# Shaping a nanobody against a bacterial YlxR domain protein

The target was a small bacterial protein containing a YlxR domain. Its binding site combined a largely hydrophobic patch with neighbouring loops and several arginines.

Target sequence: MTPNHVPIRTCLGCGQRRPQGELMRITIKDGVPVADTHVRFQGRGAYLCPSRNCVTLLRKKRGRLAHALRSALPRDAEEGFLRRLTPVTGNEVED

Starting nanobody (VHH): EVQLVESGGGLVQAGGSLRLSCVASGITFDSLYLAWYRQPPGNERDWVATIWGEFPQYADSVKGRFTVSRDNAKNTLYLQMNSLEPEDTATYYCWDPEYRIWGQGTLVTVSS

Backbone model:
Amino acid sequence: MTPNHVPIRTCLGCGQRRPQGELMRITIKDGVPVADTHVRFQGRGAYLCPSRNCVTLLRKKRGRLAHALRSALPRDAEEGFLRRLTPVTGNEVED
Amino acid sequence: EVQLVESGGGLVQAGGSLRLSCVASGITFDSLYLAWYRQPPGNERDWVATIWGEFPQYADSVKGRFTVSRDNAKNTLYLQMNSLEPEDTATYYCWDPEYRIWGQGTLVTVSS
């Protein structure tokens, strides 16, 4: 057992618990959600595994991100932000 | 099997520009989160830039000078480096935390 602990966070997508350094972070900066994996901004964070699947799972849980951040983030703003985290591939015509 | 291969490094004078590429092979390019790190000679690896979906994030030391981007059709992550300074001299690595893989690195040397 080590004397130092890395904070353990829960992925909002899949629910797995992981050390904070293994997760992607979202926070609120000036009233808008921002991707902040290297913790450049203070405040409450929401965490996700670094995988498309986990962001996709979170997108299906409308309002979950706003709730985790204790934010009055409108539904459309939440959905728009999460969509930009998971853009379609650069070869969109070969779906 | 799964590999990341960096390229585009070289010798450049201060004030110059370089574009680094990191090509993924052995996988479809479906990674959501990709990053650039650099290791100056004799020092530890330092974070440079991350791209998560459409959202870049930069270390303060490179903000405004470097631009990270990706082309998923080519399985390629880019780092456009402008206004290079001697302090930017380092081996540059790409990192994919989903697969937990590093590239082998490409050396950038910035001379005064």

The patch included target Met24, Ala35, Phe81 and Leu85, flanked by the Asp36–Arg40 loop, the Pro50–Arg52 segment and the Thr86–Thr89 loop. Residues are numbered sequentially along each chain, without an antibody numbering scheme, and all substitutions were in the nanobody. Every structure and binding effect here was predicted by a model, and none was measured.

## Gln57Glu and Tyr99His

Gln57 in CDR2 hydrogen-bonded to target Asp36 and the Thr37 backbone, while Tyr99 in CDR3 had no steady contact. Predicted affinity was lower than for the starting design, and the variant could not be placed reliably. A negative charge beside Asp36 may have been unfavourable.

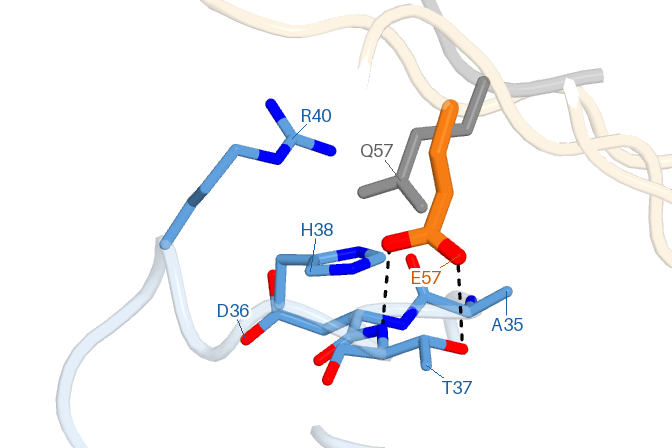
Gln57Glu, with the old side chain in gray, the new one in orange, and target residues including Asp36, Thr37 and Arg40 in blue. Only one of the repeated predictions is pictured each time, with dashes for its possible hydrogen bonds; the text goes by what most predictions agree on, which may be fewer bonds.

## Trp52Leu, Phe55Asp and Gln57Glu

Trp52 and Phe55 of CDR2 covered the target's hydrophobic patch, and Gln57 met the adjacent loop. Computed binding went down sharply, leaving no dependable pose. Removing both aromatics while adding two acids probably suited this nonpolar surface poorly.

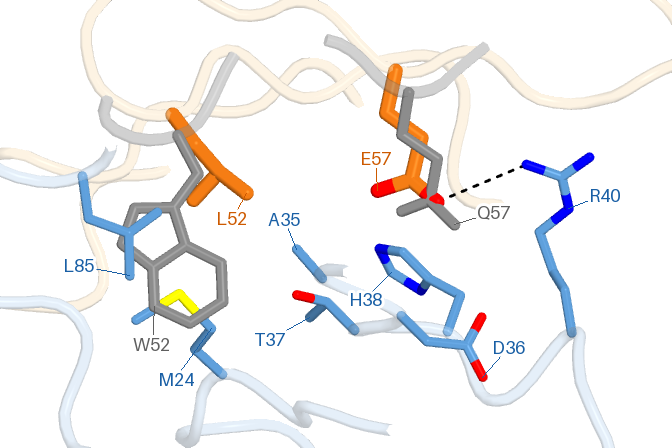
Trp52Leu and Gln57Glu near target Met24, Ala35, Asp36 and Leu85.

## Gly53Asp and Tyr58Phe

In CDR2, Gly53 grazed target Arg84, Leu85 and Pro87, and Tyr58 brushed Arg40. The pair came out far behind in the prediction, with no clear binding mode. Position 53 may have had little room for a side chain.

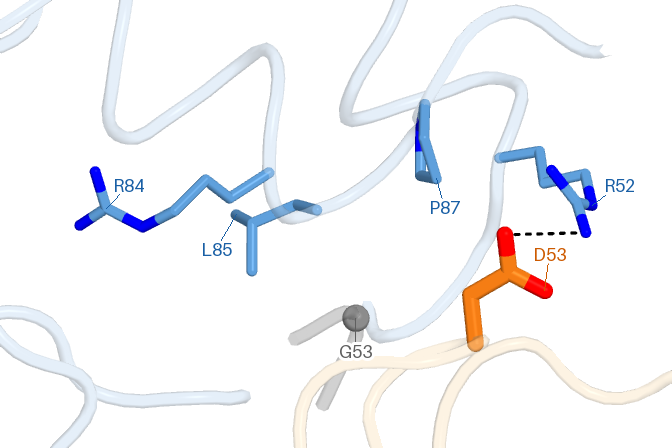
Gly53Asp beside target Arg84, Leu85 and Pro87.

## Phe29Leu and Asp30Tyr

In CDR1, Phe29 had no consistent partner and Asp30 only skimmed target Arg52. Predicted binding was improved, and this variant replaced the starting design as the current lead.

Leu29 rested against target Arg52. Tyr30 made a backbone hydrogen bond to that arginine, hydrogen-bonded to the Pro87 backbone and lay against Pro87 and Thr89. This broader CDR1 footprint plausibly outweighed the loss of binder Gln57's bond to target Asp36, though neither substitution could be credited separately.

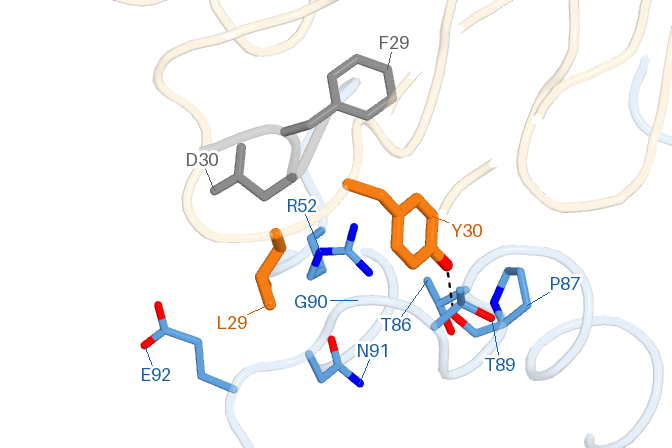
Phe29Leu and Asp30Tyr with target Arg52, Pro87 and Thr89.

## Leu32Asp

Leu32 in CDR1 nestled against target Arg52 and Thr86. With aspartate there, predicted affinity was much lower and no convincing complex emerged. Although an acid might pair with an arginine, this position apparently depended on nonpolar packing.

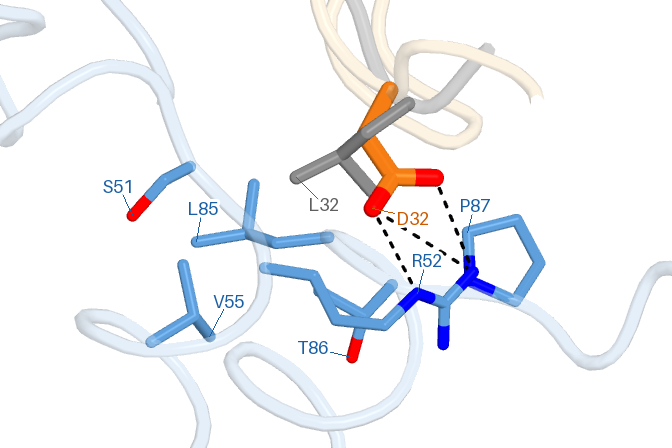
Leu32Asp among target Arg52, Val55 and Thr86.

## Ser31Tyr, Leu32Asp and Gln57Tyr

Ser31 in CDR1 lacked a steady contact, Leu32 touched target Arg52 and Thr86, and Gln57 met Ala35 and the Thr37 backbone. The variant fell far behind the current lead in the prediction, its placement uncertain. Leu32Asp had done similar damage alone, and the tyrosines did not rescue it.

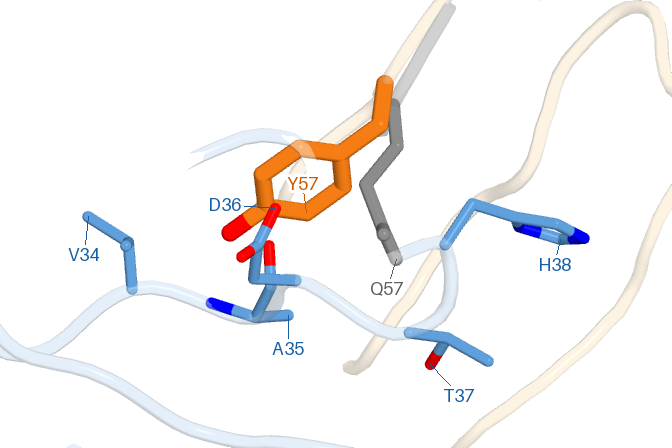
Gln57Tyr, with the variant laid onto the earlier design's pose, near target Ala35, Asp36 and Thr37.

## Phe55Leu and Ala59Thr

Phe55 sat among target Ala35, Phe81, Arg84 and Leu85, while Ala59 in CDR2 hardly reached Arg40. Computed binding went down. Both new residues kept the same neighbours, but binder Tyr30 lost its hold on target Pro87. Leucine may have filled the patch less fully than a flat ring.

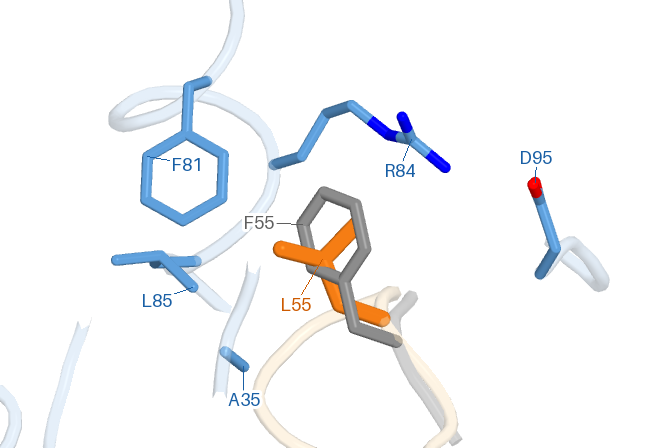
Phe55Leu against target Ala35, Phe81, Arg84 and Leu85.

## Gly53Ile

Gly53 made only glancing contact with target Arg84, Leu85 and Pro87. Changing it alone greatly reduced predicted binding and left the pose unresolved. Glycine fits tight spaces and allows unusual backbone angles, and a branched side chain could have interfered with either property.

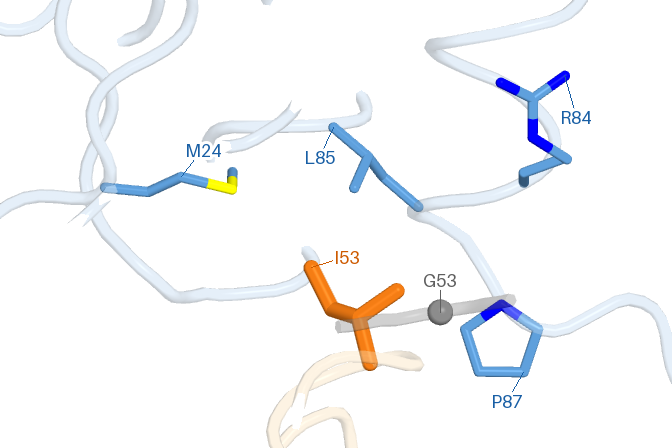
Gly53Ile near target Met24, Arg84, Leu85 and Pro87.

## Thr50Trp and Trp52Tyr

Thr50 in CDR2 lightly touched target His38, and Trp52 spanned Met24, Ile26, Ala35, Leu48 and Leu85. Predicted affinity was far lower, without a trustworthy pose. The much larger residue at binder position 50 may have crowded the target loop, although it was not tested alone.

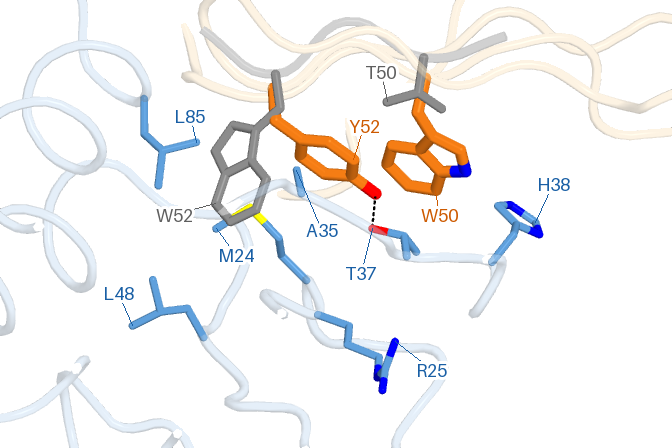
Thr50Trp and Trp52Tyr with target Met24, Thr37, His38 and Leu85.

## Thr50Ile, Phe55Trp and Tyr58Asp

Thr50 bordered target His38, Phe55 occupied the hydrophobic patch, and Tyr58's backbone hydrogen-bonded to Arg40. Computed binding dropped steeply. With no reliable structure to inspect, excess bulk at binder positions 50 and 55 was only one possible cause.

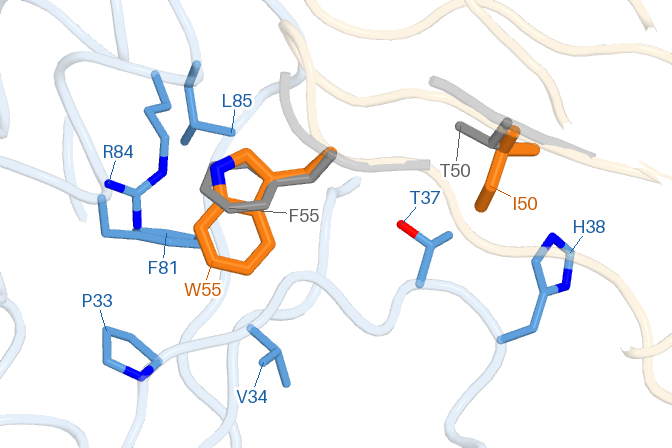
Thr50Ile and Phe55Trp near target His38, Phe81 and Leu85.

## Leu29Pro

Leu29 leaned on target Arg52. Proline came out ahead in the prediction and was carried forward in the current lead.

Pro29 kept that contact. Elsewhere, binder Gln57 regained its hydrogen bond to target Asp36 and added one to the His38 backbone, while binder Lys63 no longer sat near the like-charged target Arg40. Because proline restricts the backbone, it may have steadied CDR1 in a favourable shape.

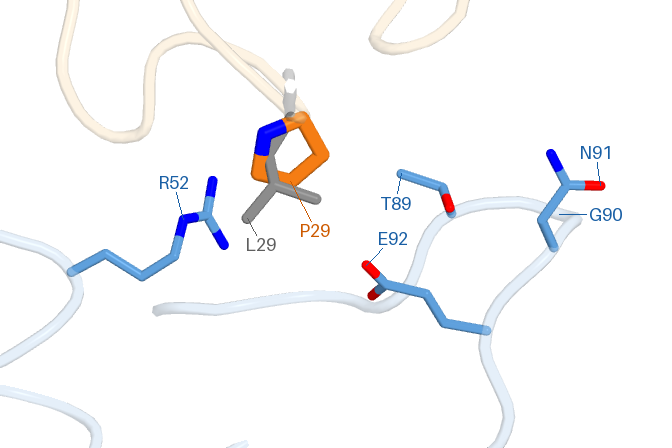
Leu29Pro beside target Arg52 and Thr89.

## Tyr30Ser, Gly53Ser and Glu98Gly

Tyr30 engaged target Arg52, Pro87 and Thr89, Gly53 skirted Arg84, Leu85 and Pro87, and Glu98 in CDR3 lay on Pro50 and Ser51. Predicted binding was strongly reduced.

The nanobody shifted. Ser53 touched target Leu85 and hydrogen-bonded to the Arg84 backbone, but Ser30 held only a backbone bond with Arg52, and Gly98 scarcely reached Pro50. Lost packing and a side chain at position 53 could both have contributed.

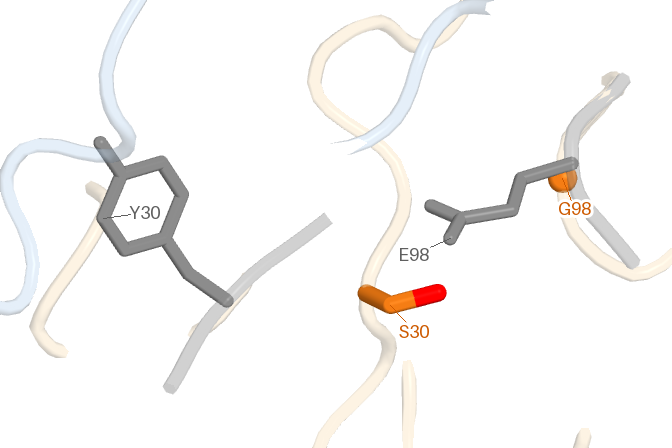
Tyr30Ser and Glu98Gly, with the old binder laid onto the new pose and no target residue close enough to draw.

## Tyr30Asp and Trp52Leu

Tyr30 bridged target Arg52 and the Pro87 loop, while Trp52 spread across the hydrophobic patch. This variant had lower predicted affinity than the current lead. Asp30 retained just a backbone bond with target Arg52, and Leu52 reached Met24, Ala35 and Leu85. Losing the tyrosine's loop contacts was a plausible cost, though the two effects were not separated.

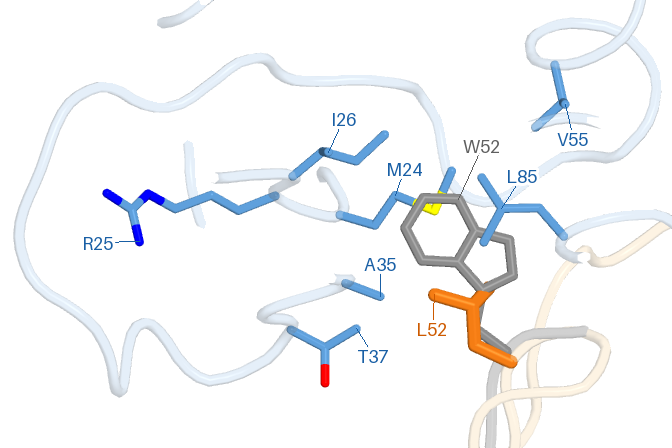
Trp52Leu over target Met24, Ile26, Ala35 and Leu85.

## Tyr30His and Gln57Val

Tyr30 hydrogen-bonded to the target's Pro87 backbone, and Gln57 to Asp36, Thr37 and His38. The prediction put this variant far behind and gave no settled pose. Valine's side chain cannot form hydrogen bonds and histidine is shorter than tyrosine, so both attachments may have suffered.

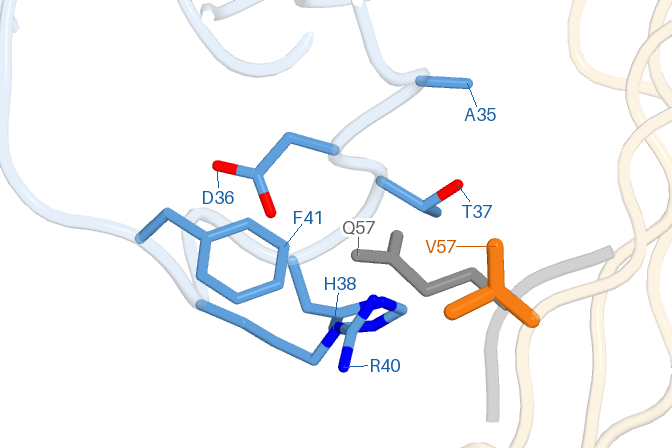
Gln57Val beside target Asp36, Thr37, His38 and Arg40.

## Trp52Leu, Tyr58Phe and Pro97Leu

Trp52 contacted target Met24, Ile26, Ala35, Thr37, Leu48 and Leu85. Tyr58 grazed target Arg40, and Pro97 in CDR3 rested on Pro50. Computed binding went up, and all three substitutions entered the current lead.

Leu52 touched only target Met24, while Phe58 and Leu97 kept their predecessors' partners. Binder Leu32 gained target Pro87 and binder Tyr33 gained Pro50 and Ser51, although Tyr30 lost some packing. These contacts did not clearly explain the gain, but the large tryptophan was evidently dispensable in this combination.

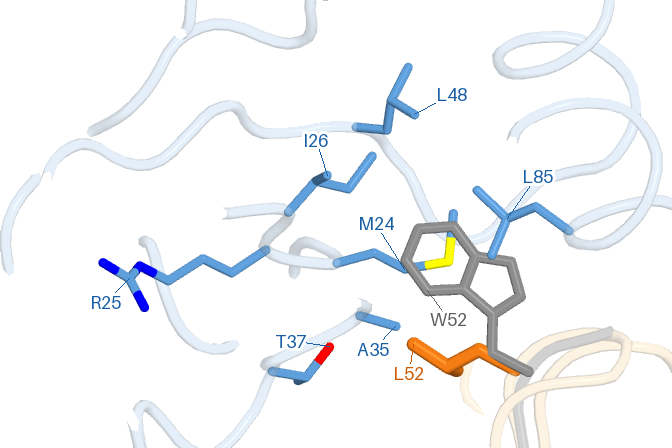
Trp52Leu with target Met24, Ala35, Thr37, Leu48 and Leu85.

## Leu32Ala and Glu98Ile

Leu32 pressed against target Arg52, Thr86 and Pro87, and Glu98 against Pro50 and Ser51. Predicted affinity was much lower. Ala32 hardly reached target Arg52, Ile98 kept only Pro50, and binder Tyr30 lost its backbone bond to Arg52. As with Leu32Asp, the loss of leucine's packing was a likely factor.

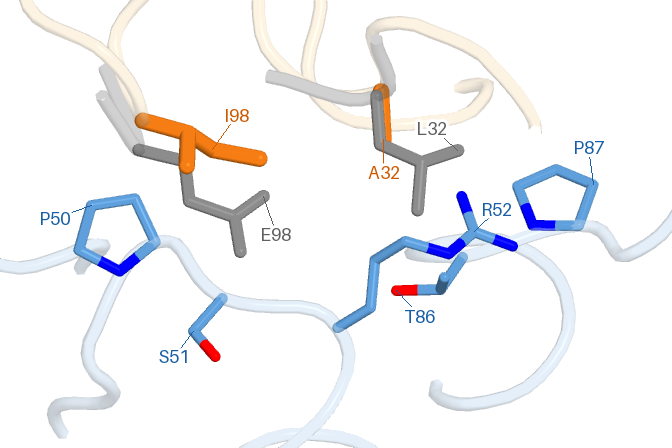
Leu32Ala and Glu98Ile near target Pro50, Ser51, Arg52 and Thr86.

## Leu52Arg and Gly53Pro

Leu52 touched target Met24, and Gly53 lay at the edge of Arg84, Leu85 and Pro87. A large fall in computed binding followed.

The new arginine hydrogen-bonded to target Thr37 and the Ala35 backbone, and Pro53 met Leu85 and Pro87. However, binder Pro29, Tyr30 and Tyr33 all lost interactions. Placing a charge on the hydrophobic patch, or stiffening the glycine position, may have cost more than the new bonds returned.

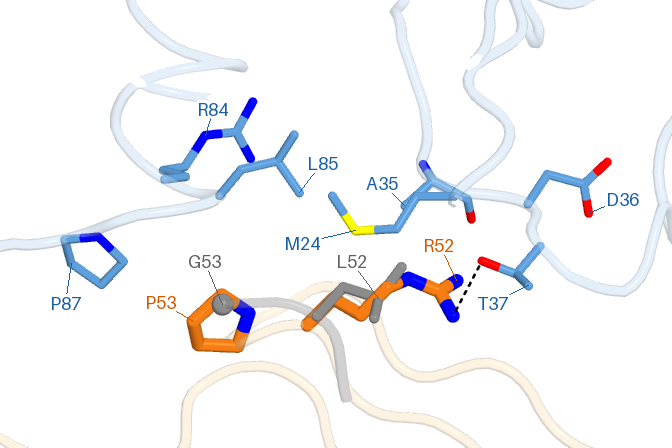
Leu52Arg and Gly53Pro among target Met24, Ala35, Thr37 and Pro87.

## Phe55Asp and Leu97Phe

Phe55 lay against target Ala35, Phe81, Arg84 and Leu85, and Leu97 against Pro50. Predicted binding was reduced. Asp55 formed a salt bridge with target Arg84 but gave up the ring's packing, while Phe97 added contact with Thr37. The charge pair probably could not replace the hydrophobic coverage.

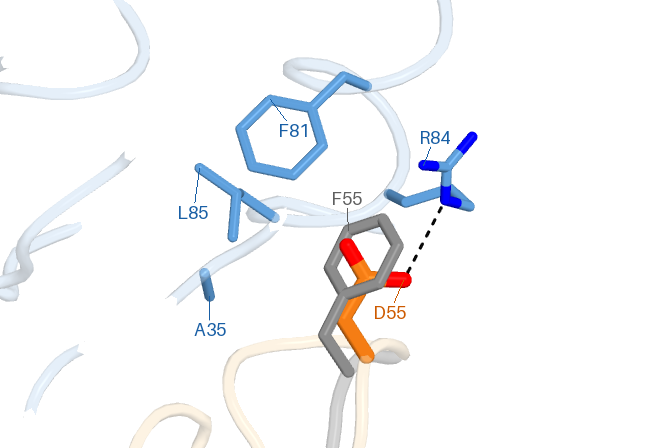
Phe55Asp facing target Ala35, Phe81, Arg84 and Leu85.

## Gly53Ile and Glu54Tyr

Gly53 brushed target Arg84, Leu85 and Pro87, while its neighbour Glu54 held Arg84 through a salt bridge and a backbone hydrogen bond. The variant finished far behind in the prediction.

Ile53 touched target Pro87, and Tyr54 lay against Arg84 and Glu94 without either bond. Binder Tyr30 and Leu32 also lost contacts with the Pro87 loop. Given its earlier result, Gly53Ile could have accounted for much of the decline.

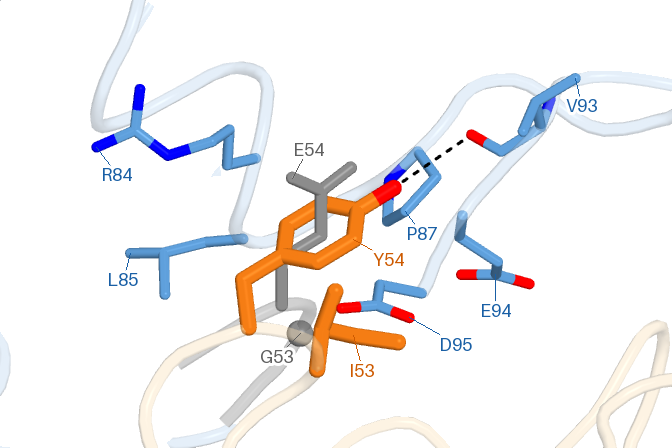
Gly53Ile and Glu54Tyr near target Arg84, Pro87 and Glu94.

## The final design

The best design was the variant that introduced Trp52Leu, Tyr58Phe and Pro97Leu. It also carried Asp30Tyr and Phe29Pro, the latter reached by way of leucine. Its interface was confidently modelled, and its predicted affinity was far higher than that of the starting nanobody.

Final sequence: EVQLVESGGGLVQAGGSLRLSCVASGITPYSLYLAWYRQPPGNERDWVATILGEFPQFADSVKGRFTVSRDNAKNTLYLQMNSLEPEDTATYYCWDLEYRIWGQGTLVTVSS

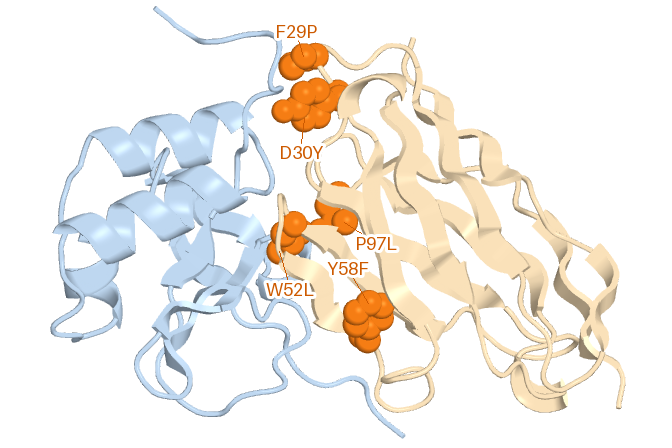
The whole final complex, with the target in pale blue, the binder in pale orange and side chains that differ from the start as orange spheres.

## What this target wants from a binder

In CDR1, the predictions favoured side chains spanning target Arg52 and the Thr86–Thr89 loop: proline at 29, tyrosine at 30 for packing and hydrogen bonding, and hydrophobic leucine at 32. Binder Tyr33, which was never varied, linked that loop to the hydrophobic patch.

In CDR2, they favoured glycine at 53, glutamate at 54 paired with target Arg84, phenylalanine at 55 on the patch, and neutral glutamine at 57 bonding to the Asp36–His38 loop. Position 52 accommodated tryptophan or, alongside Phe58 and Leu97, leucine. In CDR3, Leu97 and Glu98 covered target Pro50, and the unchanged Arg100 paired with target Glu22.

The clearest things to avoid, each tested alone, were aspartate at 32 and isoleucine at 53. Every variant that replaced binder Tyr30, Leu32, Gly53, Phe55 or Gln57 came out behind in the prediction, though most carried other substitutions too. Despite the target's many arginines, no variant that introduced an acid improved predicted binding. The predictions instead favoured nonpolar packing bordered by hydrogen bonds to the target's loops.